The target is a sarcoplasmic calcium-binding protein from Mytilus, possibly one domain of it: MDYLKKKWALWYRSLDVNHDGSVSFDDVKECQRKFVELNQLTSEKIEQIRADVEKWWTTFILPSKDATVTMEKFLEKLAEEYKSDKGAFVQKMNTCFSTILNVFDTNADREISVEELIISFKAFGQDNEKLIRQNFVLMEPKNETVPLQQVVNAWVQFTTCADETKKDVIRDSFE

The starting design is a minibinder of 63 residues: QPPRYSEEDVYDRVKDYRDEVYEAIRESPEDREFYQRAVEALNRKEFDEAMEILEEFLRRISQ

The predicted pose of the binder on its target:
């Protein structure tokens, strides 16, 4: 459990997009702004992306638009869900990361380029391009992409695997 | 002049040593920076350069 909580804390720090020490709707707005800016999207696509990002946050992270989630409450909720029904927790994490990675897969081909992966981290306040490029090569890409589900599986392992001896590409993509 | 190596050749070489590369770059900042030079060449599509740097990196971490 200590190892999982350390990984969940890394995730929380990325969710604190504006780095103000808590997770709230201000982080949703910053995430939206960064994603739109980084992709140079058209006005029609901008509104769809904002809606999809907001829905993800309010489905999986924030209980309401007015909520503030502390690190302690975030870790406590995940720990409770994991202990209560690990299988359901794994499925929830799969849905969670599938949903947001589909938003970041802007050409909708179910392949993730290293550029899309870099943008996904930057939209969540993590500017780790060199590290992401190093780790992407280790993901055995083909035609400069990896299957979207492979990235989803990496995030599911990150949030659900308690074995610290297992390789964890997502853990290693954080500074 | 056409390159001696393709992009696939570089990815295949990393794949062959994936576990060794993974451990080396986690344990040593110097090895990570060396590996980064190969990754940068690969990103520029300089596959012969990337392969040359990668081969030297692999020789170093195998000692």
């Amino acid at each position: 459990m200590d190892y999982l909580k350390k990984k969940w804390a890394l995730w929380y720090r990325s969710l604190d997009v504006n780095h103000d020490g808590s997770v709230s709707f201000d982080d949703v707005k910053e995430c939206q702004r960064k994603f739109v800016e980084l992709n140079q999207l058209t006005s029609e696509k901008i509104e769809q992306i904002r809606a999809d990002v907001e829905k993800w946050w309010t489905t999986f992270i924030l209980p309401s638009k007015d909520a503030t989630v502390t690190m302690e409450k975030f870790l406590e909720k995940l720990a409770e869900e994991y202990k209560s029904d690990k299988g359901a927790f794994v499925q929830k994490m799969n849905t969670c990361f599938s949903t947001i990675l589909n938003v970041f897969d802007t050409n909708a081909d179910r392949e993730i380029s290293v550029e899309e992966l870099i943008i996904s981290f930057k939209a969540f306040g993590q500017d780790n391009e060199k590290l992401i490029r190093q780790n992407f090569v280790l993901m055995e890409p083909k035609n400069e992409t990896v299957p979207l589900q492979q990235v989803v599986n990496a995030w599911v392992q990150f949030t659900t695997c308690a074995d610290e001896t297992k390789k964890d590409v997502i853990r290693d993509s954080f500074e | 002049q056409p390159p001696r190596y393709s992009e696939e050749d570089v990815y295949d070489r990393v794949k062959d040593y994936r576990d060794e590369v993974y451990e080396a770059i986690r344990e040593s900042p110097e090895d990570r920076e060396f590996y980064q030079r190969a990754v940068e060449a690969l990103n520029r599509k300089e596959f012969d350069e990337a392969m040359e740097i990668l081969e030297e990196f692999l020789r170093r971490i195998s000692q």

The site runs along the target from a helical stretch bearing K130, R133, Q134, V137 and L138 into a loop from E140 to E144, and takes in K167, D168, R171 and D172 near the C-terminus. The binder meets it with its first two helices. Nothing here was measured: all structures and effects on binding are computational predictions. Each mutant is built on the working design, the best so far, and compared with it.

Predicted affinity after Y22Q stands below that of the starting design. In the binder's first helix, Y22 packs against the target's K167 and D172 and hydrogen-bonds to R171, D172 and the backbone of D168. Glutamine touches L138 and K167 but makes none of those bonds, probably for lack of reach. The binder's D19 also loses its salt bridge to K167, and a new hydrogen bond from binder R32 to the backbone of Q134 does not compensate.

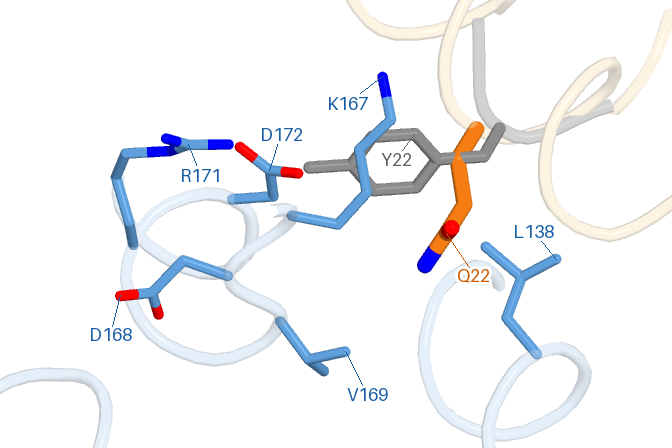
Y22Q beside target L138, K167, D168, R171 and D172, with the old side chain in gray, the new one in orange and target residues in blue. Only one of the repeated predictions is pictured each time, with dashes for its possible hydrogen bonds; the text follows the consensus of the predictions, so the two can differ.

The outcome of V14I is a large predicted loss of binding. V14, in the first helix, rests against the target's V137. Isoleucine adds only a methyl group, yet the mutant cannot be placed on the target with confidence. The fit here may be too snug for extra bulk.

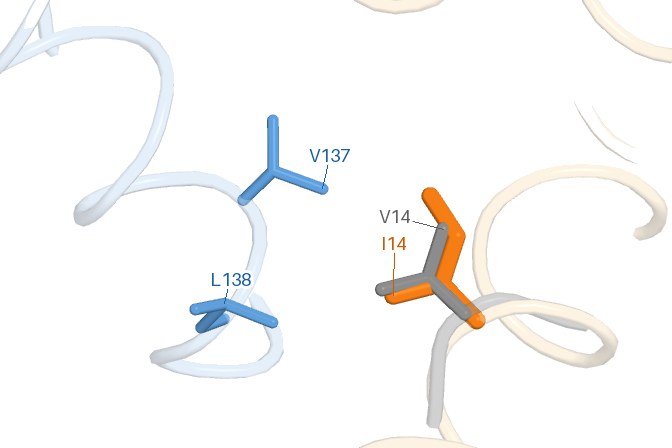
V14I with target V137 and L138.

With E40G, modelled engagement of the target falls sharply. E40, in the second helix, only grazes the target's K130, so its contacts do not explain why the mutant has no reliable bound position. Glycine tends to destabilize helices, and the damage may be to the binder's own fold.

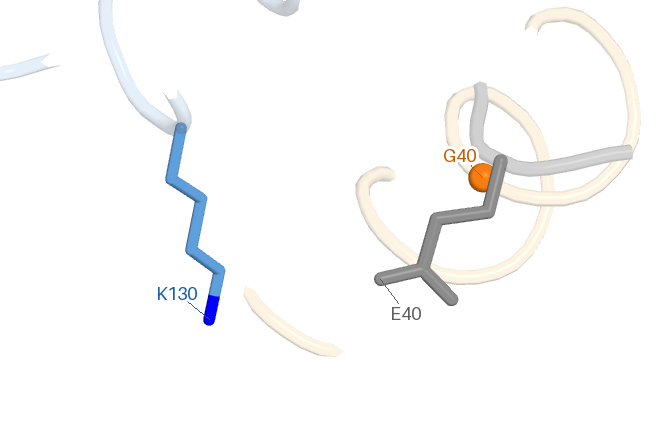
E40G near target K130.

E8Q lifts predicted affinity above that of the working design. E8, early in the first helix, has no lasting contact with the target, whereas Q8 hydrogen-bonds to the backbone of the target's P141 and N143. An amide can donate hydrogen bonds to backbone carbonyls, which a charged carboxylate cannot, and removing a negative charge near this acidic loop may also help. Although binder R32 stops packing on Q134, E8Q is carried forward.

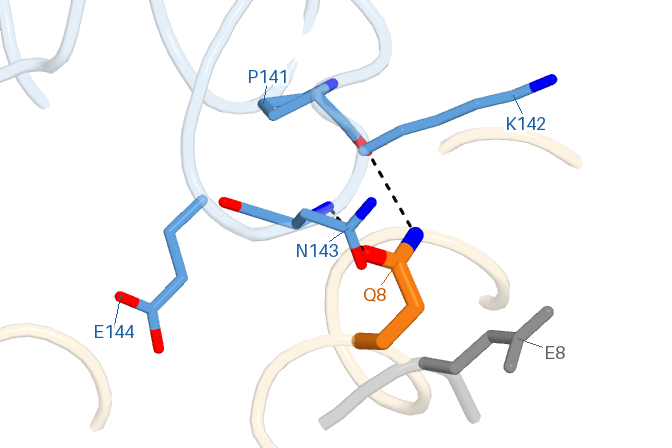
E8Q with target P141, K142, N143 and E144.

Q36L brings a large loss in computed binding. From the second helix, Q36 packs on the target's K130 and Q134 and hydrogen-bonds to the latter. Leucine keeps only the contact with K130. This polar patch seems to need a partner for the amide of Q134, a role that a hydrocarbon side chain cannot fill.

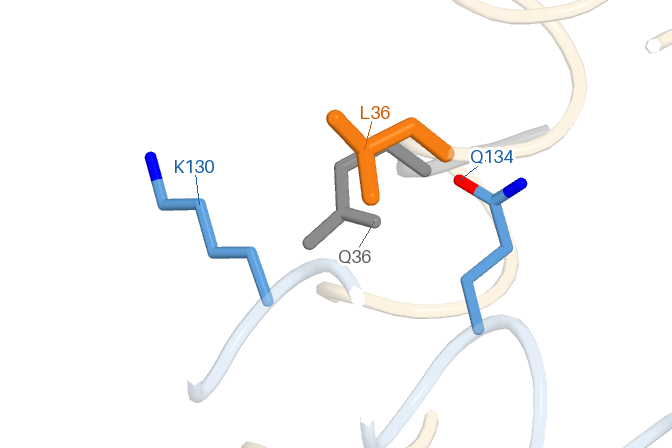
Q36L with target K130 and Q134.

For Y11L, the predicted effect on engagement is a loss. The ring of Y11, in the first helix, lies across the target's V137 and P141, while leucine reaches only P141. Binder Y22 gains packing on D172, but Q8 loses its bonds to the target loop and binder N43 loses one to R133. The ring may therefore help seat its neighbours as well as cover a nonpolar surface.

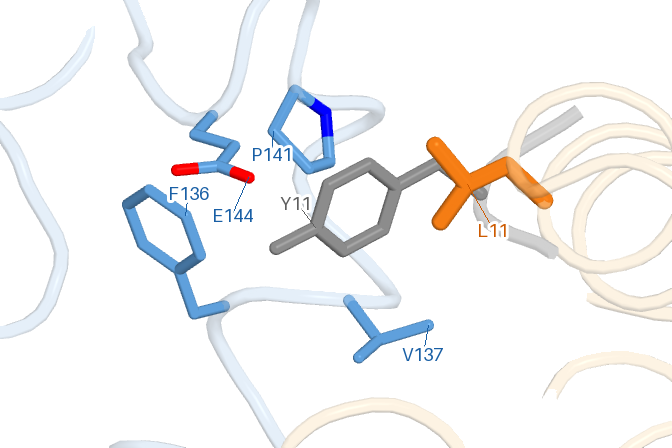
Y11L with target F136, V137, P141 and E144.

Affinity after D19Q is predicted to stand far below that of the working design. D19, in the first helix, forms a salt bridge with the target's K167, and neutral glutamine finds no stable partner. The bridge from binder R26 to target D172 disappears too. An acid-to-amide swap that helps at position 8 hurts here, presumably because this acid faces a positive charge.

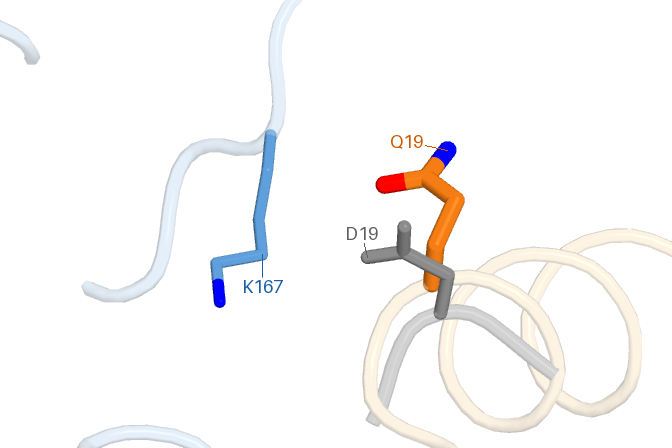
D19Q with target K167.

The computed outcome of Y11W is a large drop in binding. Tryptophan is aromatic like tyrosine, but no convincing complex emerges. Its broader double ring may not fit where tyrosine lies on the target's V137 and P141.

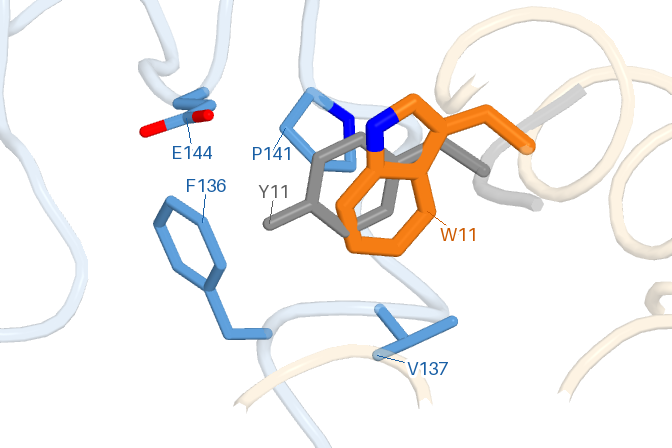
Y11W with target F136, V137, P141 and E144.

Y11K greatly weakens predicted engagement. Lysine might in principle pair with the target's nearby E144, but the model settles on no trustworthy arrangement. A flexible, charged chain is probably a poor cover for V137 and P141.

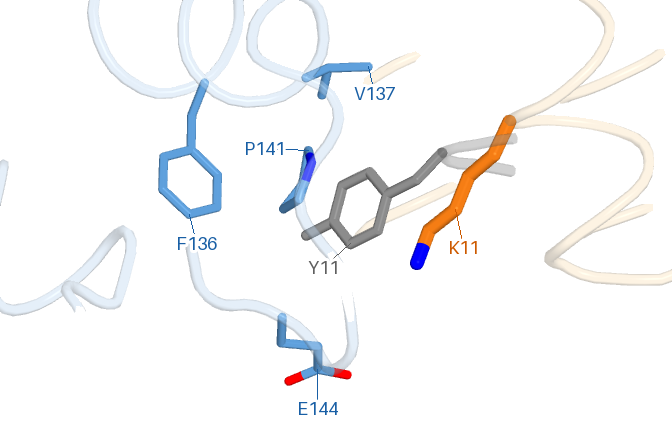
Y11K with target F136, V137, P141 and E144.

Y11R leaves expected affinity far below that of the working design. Arginine has a flat guanidinium group that can sometimes stand in for a ring, but here the binder's placement becomes uncertain. As with lysine, the likely cost is a charge against the nonpolar surface that tyrosine covers.

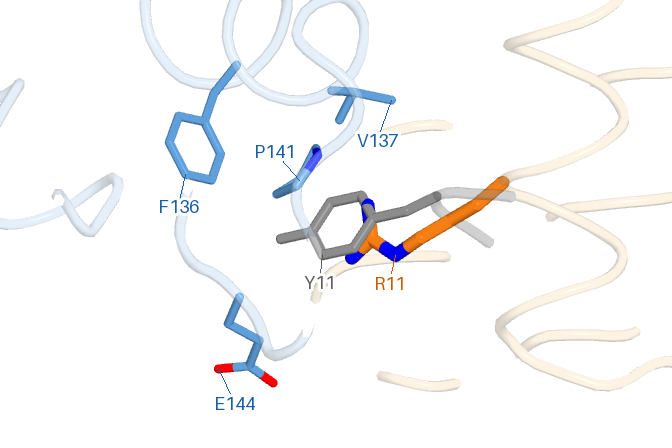
Y11R with target F136, V137, P141 and E144.

The outcome of R32Q is a predicted gain in binding. In the working design, R32 of the second helix only brushes the target's L131 and Q134. Glutamine packs against Q134 and hydrogen-bonds to it. The shorter, neutral side chain appears better matched to this close polar partner, and the working design becomes E8Q/R32Q.

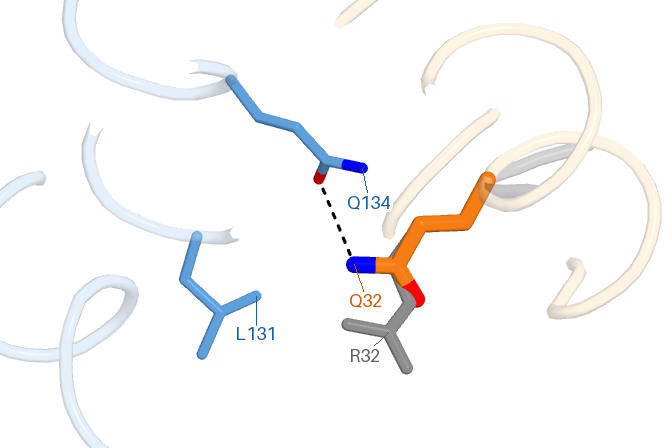
R32Q with target L131 and Q134.

Y22W makes no real difference to modelled engagement. Tryptophan keeps the packing on the target's K167 and a hydrogen bond to D172, giving up the bond to R171 while gaining contact with L138. The trade seems even, which, alongside Y22Q, suggests that a large ring with a hydrogen-bond donor suits this position. The working design keeps tyrosine.

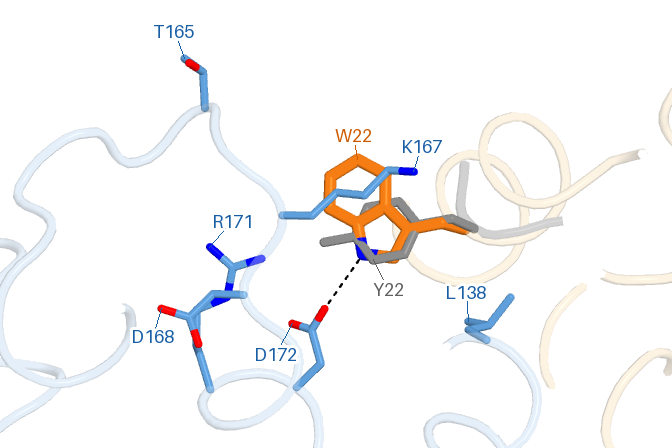
Y22W with target L138, K167, R171 and D172.

After Y35T, computed affinity sits far below that of the working design. Y35, in the second helix, packs on the target's Q134 and hydrogen-bonds to its backbone. The mutant yields no dependable complex. Threonine also has a hydroxyl, but it is probably too short to reach, and its branched side chain is less comfortable in a helix.

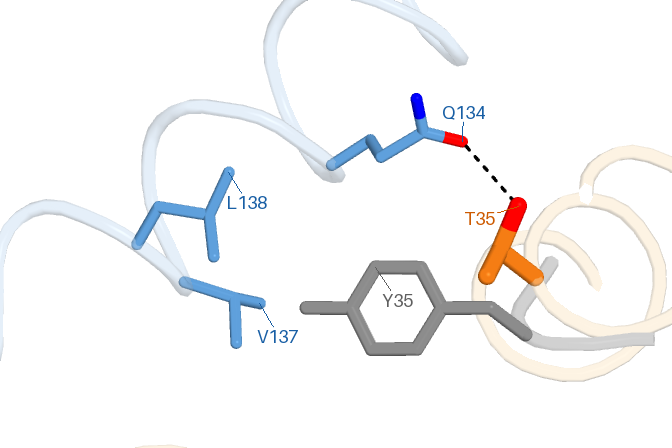
Y35T with target Q134, V137 and L138.

I25N results in a steep predicted loss of binding. I25, in the first helix, makes only glancing contact with the target's Q134 and L138, too little to explain why the mutant cannot be positioned reliably. The isoleucine may help hold the binder's helices together, a job for which polar asparagine is ill suited.

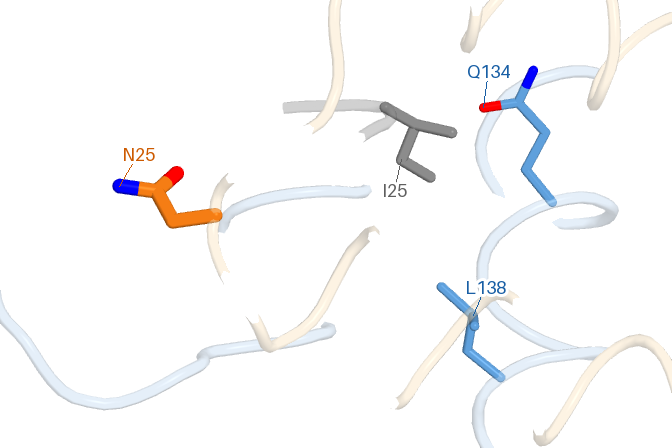
I25N laid onto the earlier design's pose, with target Q134 and L138.

With R18L, engagement is expected to suffer badly. R18, in the first helix, lies along the target's E140 and forms a salt bridge with it. No clear binding mode is found for the leucine mutant, which plausibly leaves that carboxylate against a nonpolar group with its charge unpaired.

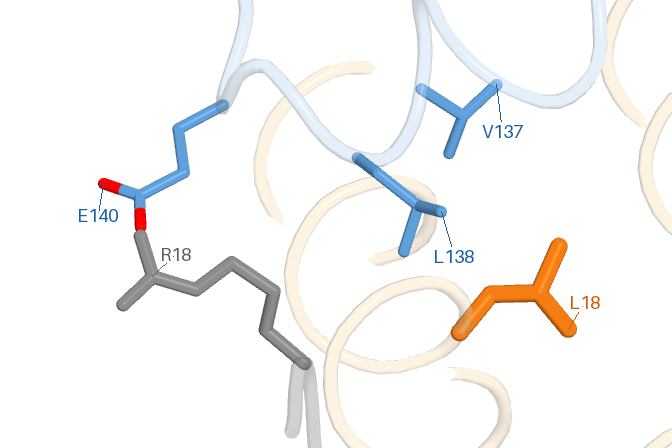
R18L laid onto the earlier design's pose, with target V137, L138 and E140.

Y11R, now made on E8Q/R32Q, again puts predicted affinity far below that of the working design. Tyrosine's packing on the target's V137 and P141 gives way to a complex too uncertain to interpret. The added hydrogen bond at position 32 evidently does not make up for losing the ring.

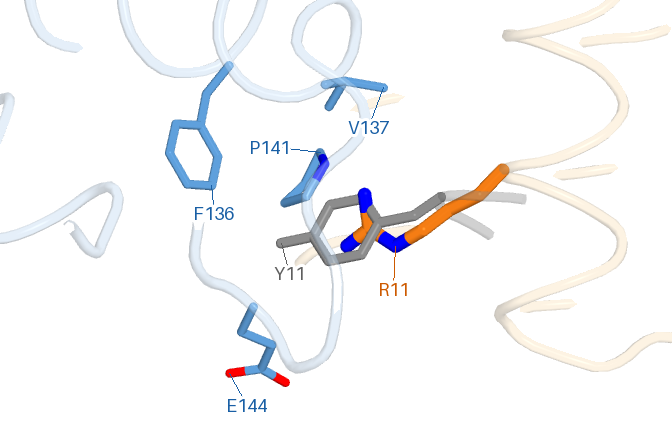
Y11R in the E8Q/R32Q background, with target F136, V137, P141 and E144.

The outcome of N43F is a gain in computed binding. N43, at the end of the second helix, packs on the target's R133 and hydrogen-bonds to it. Phenylalanine gives up that bond but keeps the packing and extends it to V114 and V137. Covering these nonpolar side chains is probably worth more than a hydrogen bond for which water can compete. N43F joins the working design.

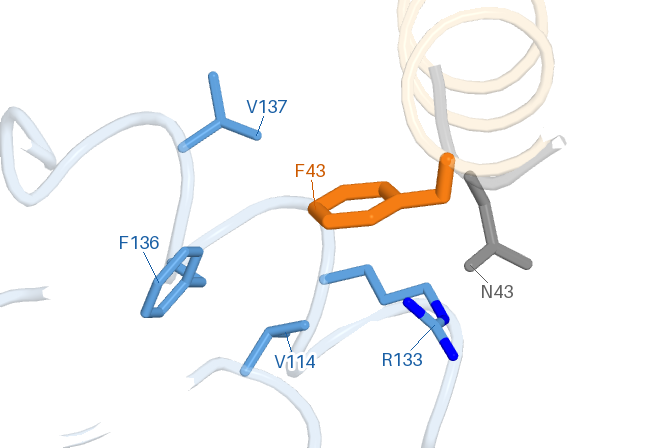
N43F with target V114, R133, F136 and V137.

Q32N leaves predicted engagement essentially unchanged. Asparagine, one methylene shorter, still hydrogen-bonds to the target's Q134 but no longer packs on it, and binder Y35 loses its bond to the backbone of Q134. These losses carry no evident cost, which suggests that the amide bond to Q134 is what counts at position 32. Glutamine stays.

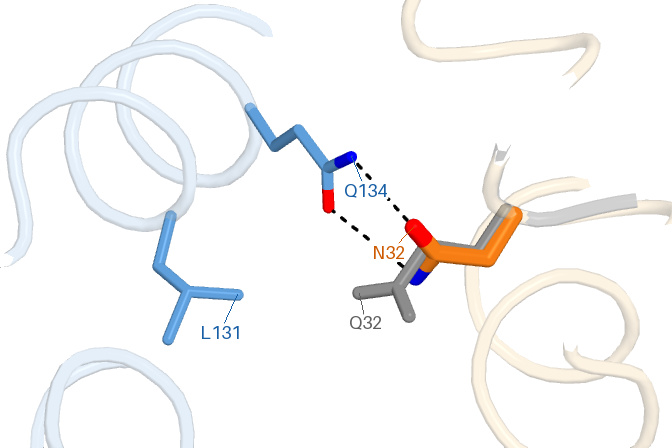
Q32N with target L131 and Q134.

The best design overall is E8Q/R32Q/N43F, which has a confidently modelled interface and is predicted to bind far better than the starting design: QPPRYSEQDVYDRVKDYRDEVYEAIRESPEDQEFYQRAVEALFRKEFDEAMEILEEFLRRISQ

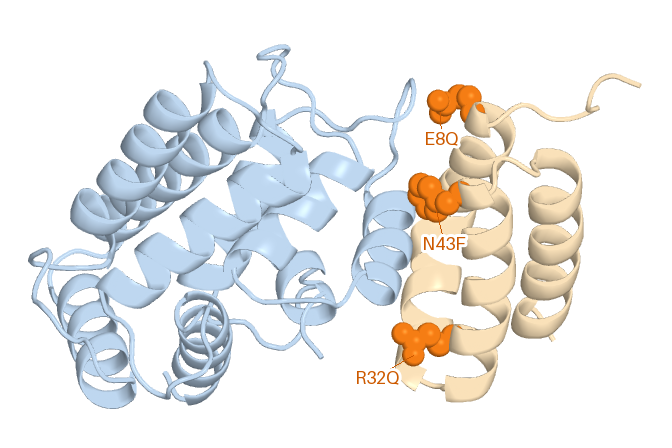
The whole final complex, with the target in pale blue, the binder in pale orange and the side chains that differ from the start as orange spheres.

For this target, the predictions favor a closely fitted nonpolar centre with well-matched polar groups around it. The target's V137 and its neighbours are best covered by tyrosine at binder position 11, valine at 14 and phenylalanine at 43. Target Q134 calls for hydrogen-bonding partners: an amide at 32, either glutamine or asparagine, along with tyrosine at 35 and glutamine at 36. Glutamine at 8 suits the backbone of the target loop at P141 and N143.

Target charges are best met by their opposites, with binder R18 facing E140 and binder D19 facing K167. Position 22 takes a large aromatic side chain that can hydrogen-bond to target D172, with tyrosine and tryptophan predicted to serve about equally.

The predictions argue against extra bulk at 11 or 14, leucine or a positive charge at 11, smaller side chains in place of the rings at 22 and 35, leucine at 36, and removal of the charge at 18 or 19. They also discourage asparagine at 25 and glycine at 40, where residues that hardly meet the target may be maintaining the shape of the binder.